Q: What chemical problem does this site pose?

A: The target, a HEAT repeat domain-containing protein from Paenibacillus, presents a mostly helical surface where aromatic rings lie among acidic, basic and small polar side chains. A binder has to cover the rings while giving nearby charges a partner or access to water. All structures and binding outcomes here are computed, not measured.

Q: The target sequence is: MDLMHLEQALVSGSQDEASAAISEVSRCNNKEVALILIYHLKNTENKILRNEIALALSDIRDPAAVEPIIDLLKNPKTLGSRGSLLYALRPFDYSSHLELLIDFVINGNFEVRHEANYLLQQLDIRIPENLINKIKKSIDDYEDRIDLLLETLSQFENEK

The starting minibinder, 63 residues long, is: MAELVELGEQPRLTKAQFERLVVLYARAADQLDRGEAPGDPEEYKALAHRAFVAIHEYQRRNR

Modelled complex:
């Protein structure tokens, strides 16, 4: 697959044509392929295509993909479709983004919090004290919410 | 749940198995987000995340 065909498939191809083109080039391990994929990763409005591009960049393993994927994880437009973006980070060095991953464990849906937790578990590093304190504060906040819900439940179960 | 376990543990999925696993995972993830896990919630969470991994490994291998 040449680079012009990849670009045409990404811009004007069907979903299947774009997916096939991405799949074909992800085996090339080519810097120019990575640059084209990063451009479209940032600019596509198609969340399915965006996730496929992220996974292809993960297979290529060009470290230039890390910060664009992180930027997308922070962007509100990816809310609800972040699982593949997180999975794409697995082969990379994401150790400078601990706070983002911790925020996902605290506030993410099932998919997001479990993959973020997996990524944190793969790191063999010491977690900074300020992030440990953030986790502890979150635990305290959840315990307070649980206590309040138990109080609320008791009030309604005792009233007839 | 048995089908989610079976498919999530397959070392190589066929295309039909992959497509079925995607459906089962989407249901499991939605159930878990609503607090509606069948059986032991911790066990179901582990199964769902294993399915998530298997889905992404299929996609990686078939690029």
């Amino acid at each position: 697959m040449d680079l012009m065909h990849l670009e045409q498939a990404l811009v004007s191809g069907s979903q299947d044509e774009a997916s096939a083109a991405i799949s074909e080039v992800s085996r090339c391990n080519n810097k120019e392929v990575a640059l084209i994929l990063i451009y479209h990763l940032k600019n596509t409005e198609n969340k399915i295509l965006r996730n496929e591009i992220a996974l292809a960049l993960s297979d290529i393993r060009d470290p230039a993909a890390v910060e664009p994927i992180i930027d997308l994880l922070k962007n509100p437009k990816t809310l609800g479709s972040r699982g593949s973006l997180l999975y794409a980070l697995r082969p990379f060095d994401y150790s400078s983004h601990l706070e983002l991953l911790i925020d996902f464990v605290i506030n993410g849906n099932f998919e997001v919090r479990h993959e973020a937790n997996y990524l944190l578990q793969q790191l063999d590093i010491r977690i900074p004290e300020n992030l440990i304190n953030k986790i502890k504060k979150s635990i305290d906040d959840y315990e307070d919410r649980i206590d309040l819900l138990l109080e609320t439940l008791s009030q309604f179960e005792n009233e007839k | 749940m048995a089908e989610l376990v079976e498919l999530g543990e397959q070392p190589r999925l066929t295309k039909a198995q992959f497509e079925r696993l995607v459906v089962l995972y989407a249901r499991a993830a939605d159930q878990l987000d609503r607090g509606e896990a069948p059986g032991d919630p911790e066990e179901y969470k582990a199964l769902a995340h294993r399915a998530f991994v298997a889905i992404h490994e299929y996609q990686r291998r078939n690029r």

How does R20Q/H49L/N62H in the binder compare with that start?

A: It probably outperforms it. In helix 3, H49 lies against target H114 and Y118 and hydrogen-bonds to E115, whereas leucine gives up that bond and rests on F110 and H114. Position 20 has no steady contact, and 62 grazes target S23 either way. No single substitution can be credited, but this mutant becomes the best design so far.

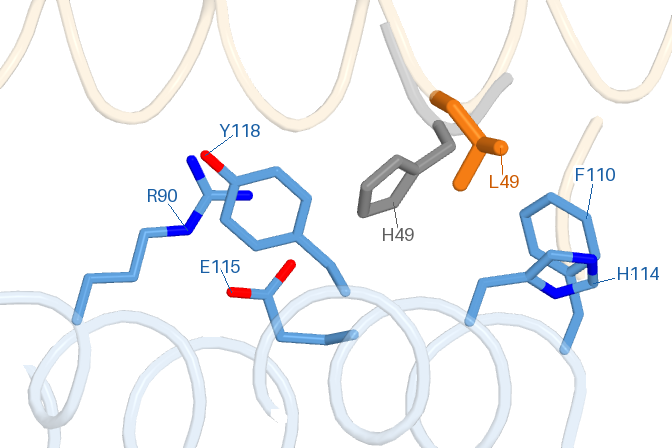
H49L near target F110, H114, E115 and Y118, with the old side chain gray, the new one orange and target residues blue. In every panel, a dashed line is a polar contact in that particular model; only those that persist from model to model count as bonds in the text.

Q: Is A48Y/L49F/Q59W likely to gain or lose affinity?

A: Likely to lose a great deal, and no reliable pose emerges. Before the change, binder A48 and L49 both touch target F110, and Q59 brushes target L55. Three larger rings may crowd this face, so the mutant is dropped.

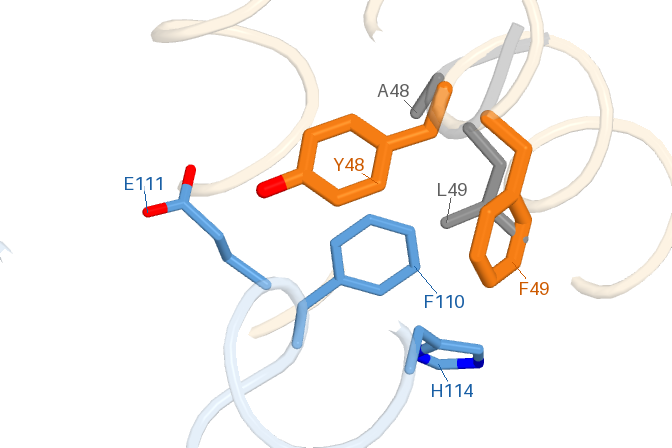
L49F and A48Y overlaid on the earlier pose, by target F110, E111 and H114.

Q: What does L32Y/A48I/H56N do to binding strength?

A: Predicted strength falls steeply, with no dependable placement. Binder L32 and A48 flank target F110, while H56 fits against L55, S84 and Y87 and hydrogen-bonds to S84. Extra bulk beside F110 or the missing histidine ring could be responsible.

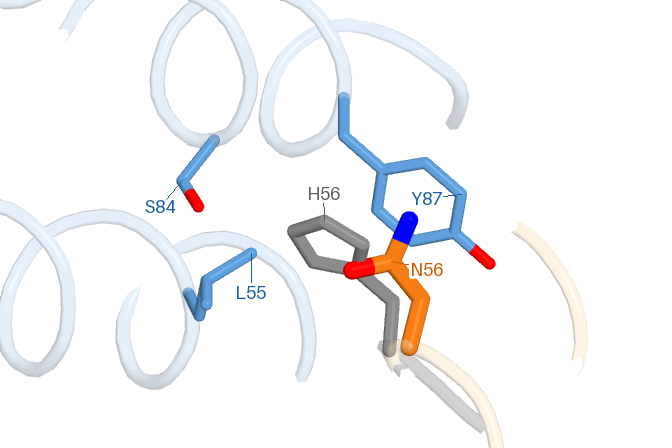
H56N overlaid on the earlier pose, by target L55, S84 and Y87.

Q: Which way does binding move with A29N/R63S?

A: Sharply downward in the prediction, leaving the pose uncertain. The binder's terminal R63 stretches across target S23, S26, L55 and A56, forms a salt bridge with D59, and bonds through its backbone to R27. Serine lacks that reach and charge, though putting polar asparagine at 29, just beside target F110, may also hurt.

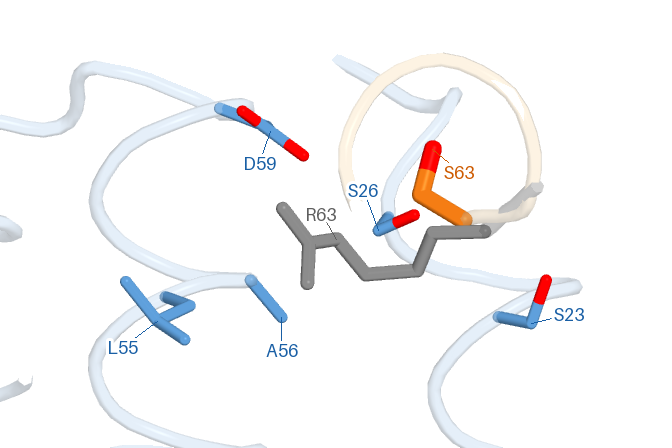
R63S overlaid on the earlier pose, by target S23, S26, L55, A56 and D59.

Q: How does F52W/R63Y compare with the best design so far?

A: It probably underperforms by far. Binder F52 nestles among target G83, Y87, E111 and E115; tryptophan stays there and hydrogen-bonds to E115. Y63 keeps only the contact with target S23. Binder R60 picks up a salt bridge to target D59 and H62 a backbone bond to S23, apparently without compensating.

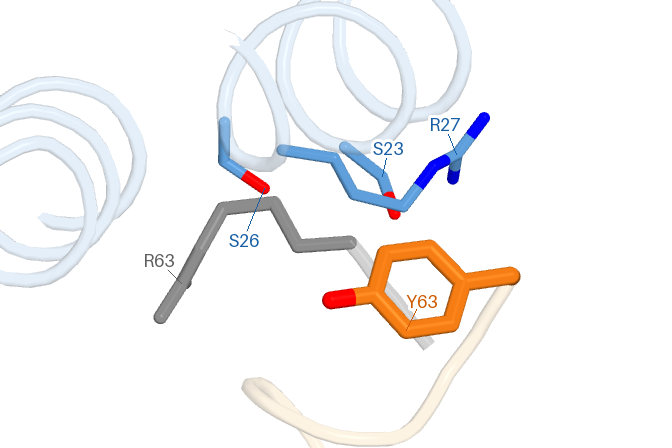
R63Y near target S23, S26 and R27, with the old binder overlaid on the new pose.

Q: Would F18H alone gain or lose affinity?

A: It is likely to lose heavily, and the model cannot place it with confidence. F18, in helix 2, has no steady hold on the target, so the contacts do not explain this.

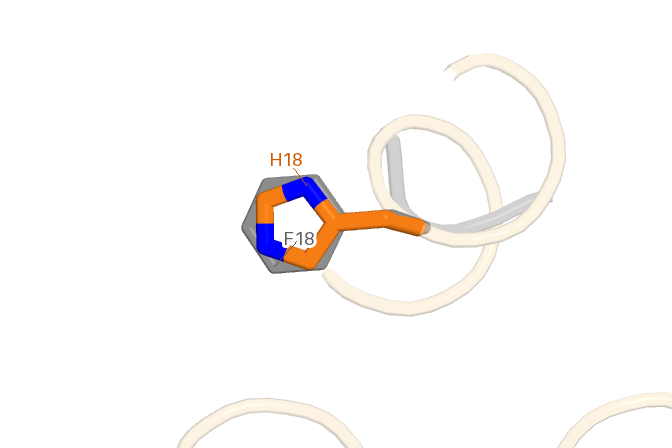
F18H overlaid on the earlier pose, with no target residue close enough to draw.

Q: What is the impact of P11G/F18H?

A: Predicted binding strength increases, making this the best design so far. Neither position touches the target steadily, before or after. Since F18H alone fares badly, glycine in the loop at 11 makes the difference, perhaps by letting the binder settle differently.

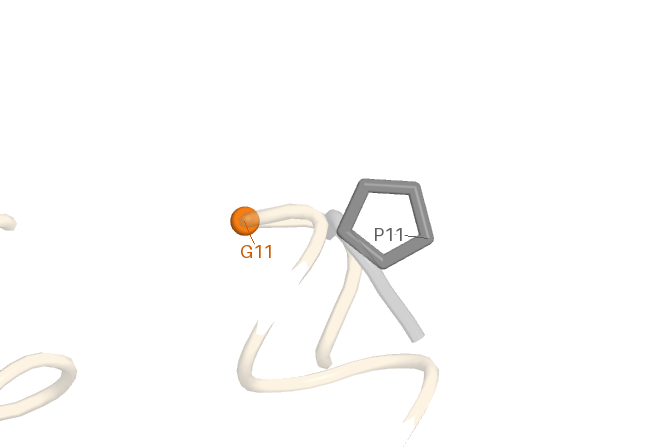
P11G, with no target residue close enough to draw.

Q: Where does D33A/F52M/E57L take binding?

A: Far downward, by prediction, with no trustworthy pose. Binder D33 hydrogen-bonds to the backbone of target F110 and pairs with R113, and E57 hydrogen-bonds to target Y87. Alanine and leucine side chains can do neither, and methionine removes the flat ring at 52. Any of these could contribute.

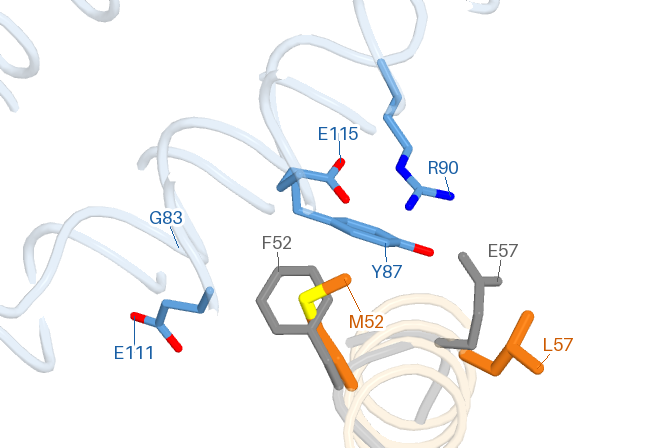
F52M and E57L overlaid on the earlier pose, by target G83, Y87, E111 and E115.

Q: How does R60Q affect the binder?

A: It probably falls well short of the best design so far. Arginine here pairs with target D59, despite the like charge of target R61 nearby. Glutamine hydrogen-bonds to D59 and touches L55, but the pose shifts, separating binder K45 from target H114 and breaking the bonds from Y25 to target E111 and E57 to target Y87. That wider disturbance may be the cost.

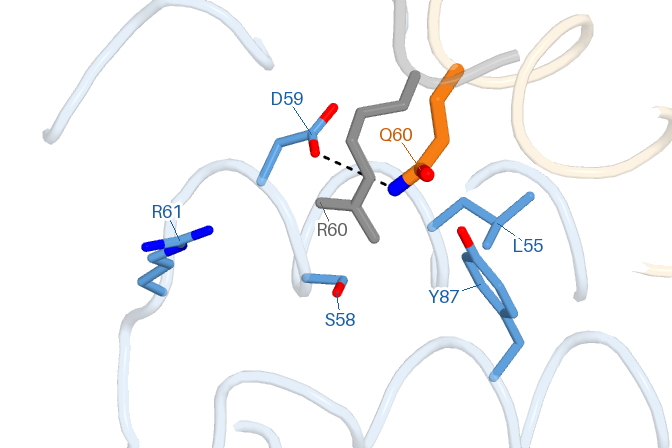
R60Q near target L55, D59, R61 and Y87.

Q: Does L49Y/R60Y/R63M gain or lose affinity?

A: Likely neither; affinity probably holds, and the best design so far stays. Y49 keeps leucine's contacts with target F110 and H114 and adds hydrogen bonds to R90 and E115. Y60 merely leans on target D59, M63 touches only S23, and binder D33 and K45 stop packing against target F110 and H114, respectively. The new bonds may offset these losses; neither arginine appears indispensable in this combination.

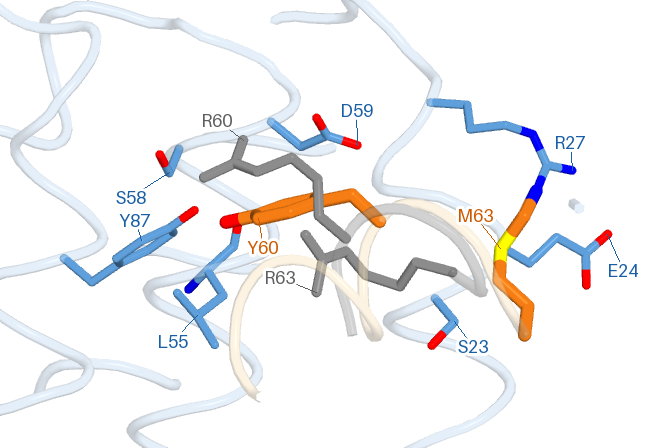
R63M and R60Y near target S23, L55 and D59, with the old binder overlaid on the new pose.

Q: What happens to binding strength with L32N/D33E/R63H?

A: It is predicted to drop greatly. N32 still meets target F110, but with a polar amide. E33 preserves the bond to that residue's backbone and the bridge to R113, while no longer packing against F110. H63 has only a backbone bond to target S23. Poorer cover of F110 and loss of the arginine's contacts are both plausible causes.

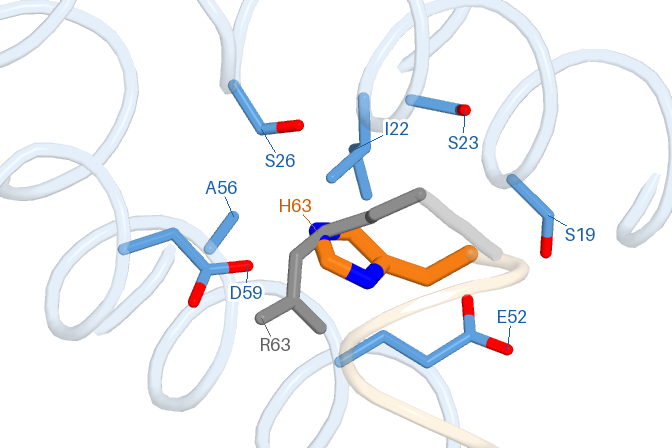
R63H near target S23, S26, A56 and D59.

Q: Which direction does F52V/H56R move binding?

A: Steeply downward in the model, which finds no convincing pose. The binder's rings at 52 and 56, a helical turn apart, both rest on target Y87. Valine is much shorter and arginine long and charged, so this joint fit may be lost.

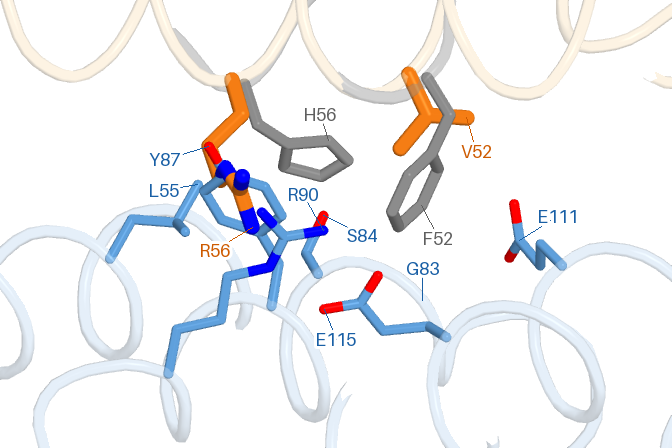
H56R and F52V overlaid on the earlier pose, by target L55, S84, Y87 and E111.

Q: How does Y25I/D33I fare?

A: It probably underperforms badly, and its placement is unresolved. These helix 2 residues supply polar links: Y25 to target E111, and D33 to target R113 and the F110 backbone. Isoleucine's side chain cannot make any of them, which may explain the loss.

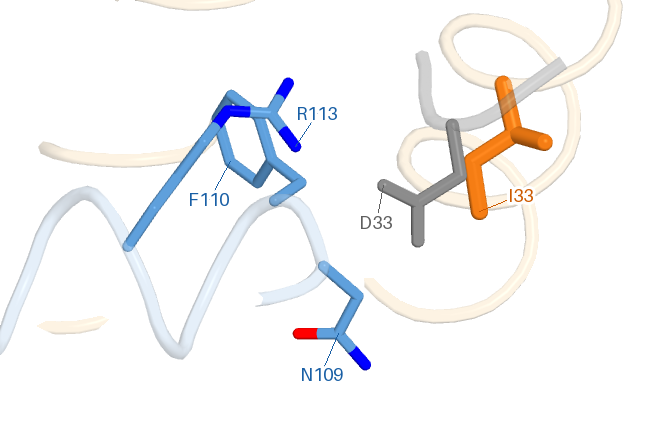
D33I overlaid on the earlier pose, by target N109, F110 and R113.

Q: Is L32I/E57V/R60L likely to gain or lose affinity?

A: Likely to lose much of it, with no credible pose. Valine and leucine cannot reproduce the bond from E57 to target Y87 or the bridge from R60 to target D59, and isoleucine changes the shape offered to target F110. Their separate effects are unknown.

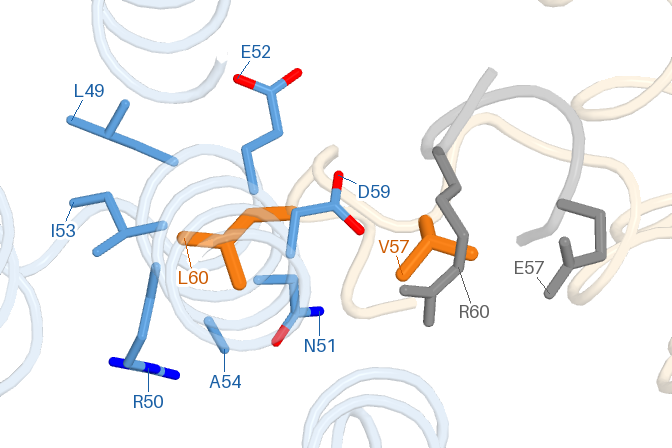
R60L and E57V overlaid on the earlier pose, near target E52, I53 and D59.

Q: What is the impact of L49H?

A: Predicted binding strength increases, and this becomes the best design so far. The restored histidine leaves target F110, lies against H114 and Y118, and hydrogen-bonds to E115. Binder Y25 now also packs against target E111, although D33 loses its packing with target F110 and K45 with H114. A ring able to hydrogen-bond seems to suit this spot, suggesting that the first mutant gains through its other substitutions.

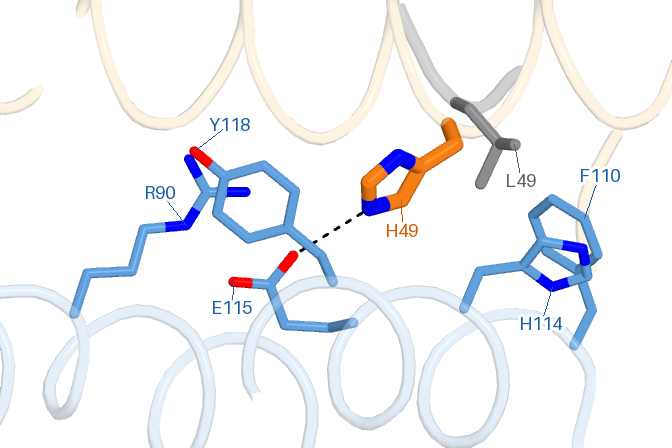
L49H near target F110, H114, E115 and Y118.

Q: Which way does binding go with R61E?

A: Far downward, according to the prediction, with no settled pose. Binder R61 has no steady target contact, so the contacts offer no explanation for the effect of reversing its charge.

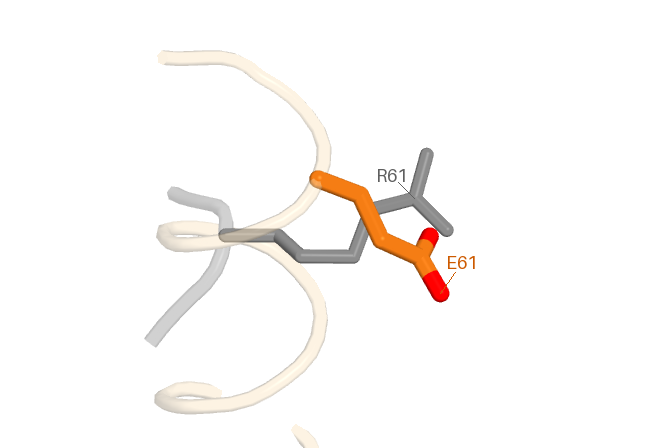
R61E, with no target residue close enough to draw.

Q: Which design is best overall?

A: The one carrying P11G/F18H/R20Q/N62H, with H49 back in place: MAELVELGEQGRLTKAQHEQLVVLYARAADQLDRGEAPGDPEEYKALAHRAFVAIHEYQRRHR

It is predicted to bind far better than the start, with a confidently modelled interface. None of its substitutions makes a substantial target contact, so their benefit may be indirect.

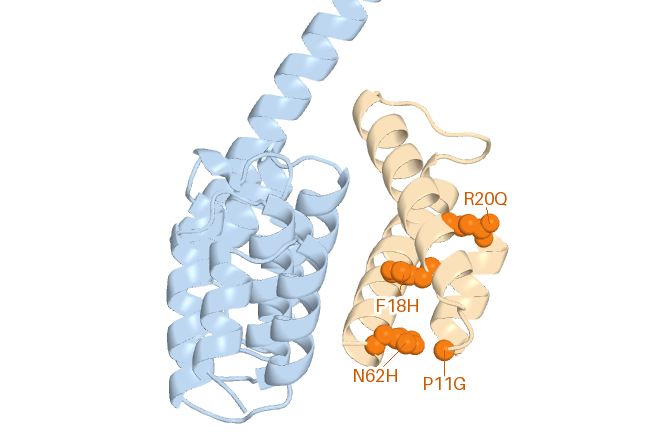
The whole final complex, target pale blue and binder pale orange, with side chains that differ from the start as orange spheres.

Q: What does this target want from a binder?

A: The predictions favor keeping the rings of binder F52 and H56 against target Y87, with H56 bonded to S84, and a polar ring at 49 that reaches E115; histidine beats leucine there. Around target F110, they favor nonpolar L32 and small A48, with K45 alongside. Binder Y25, D33 and E57 supply hydrogen bonds to target E111, the F110 backbone and Y87, respectively. Long, positive side chains at 60 and 63 suit target D59, although one combination does without them.

The predictions disfavor added bulk at 48 and nonpolar replacements for those hydrogen-bonding residues, though that evidence comes from combined substitutions. R60Q, R61E and F18H without G11 each fare badly alone, so even positions off the interface call for care.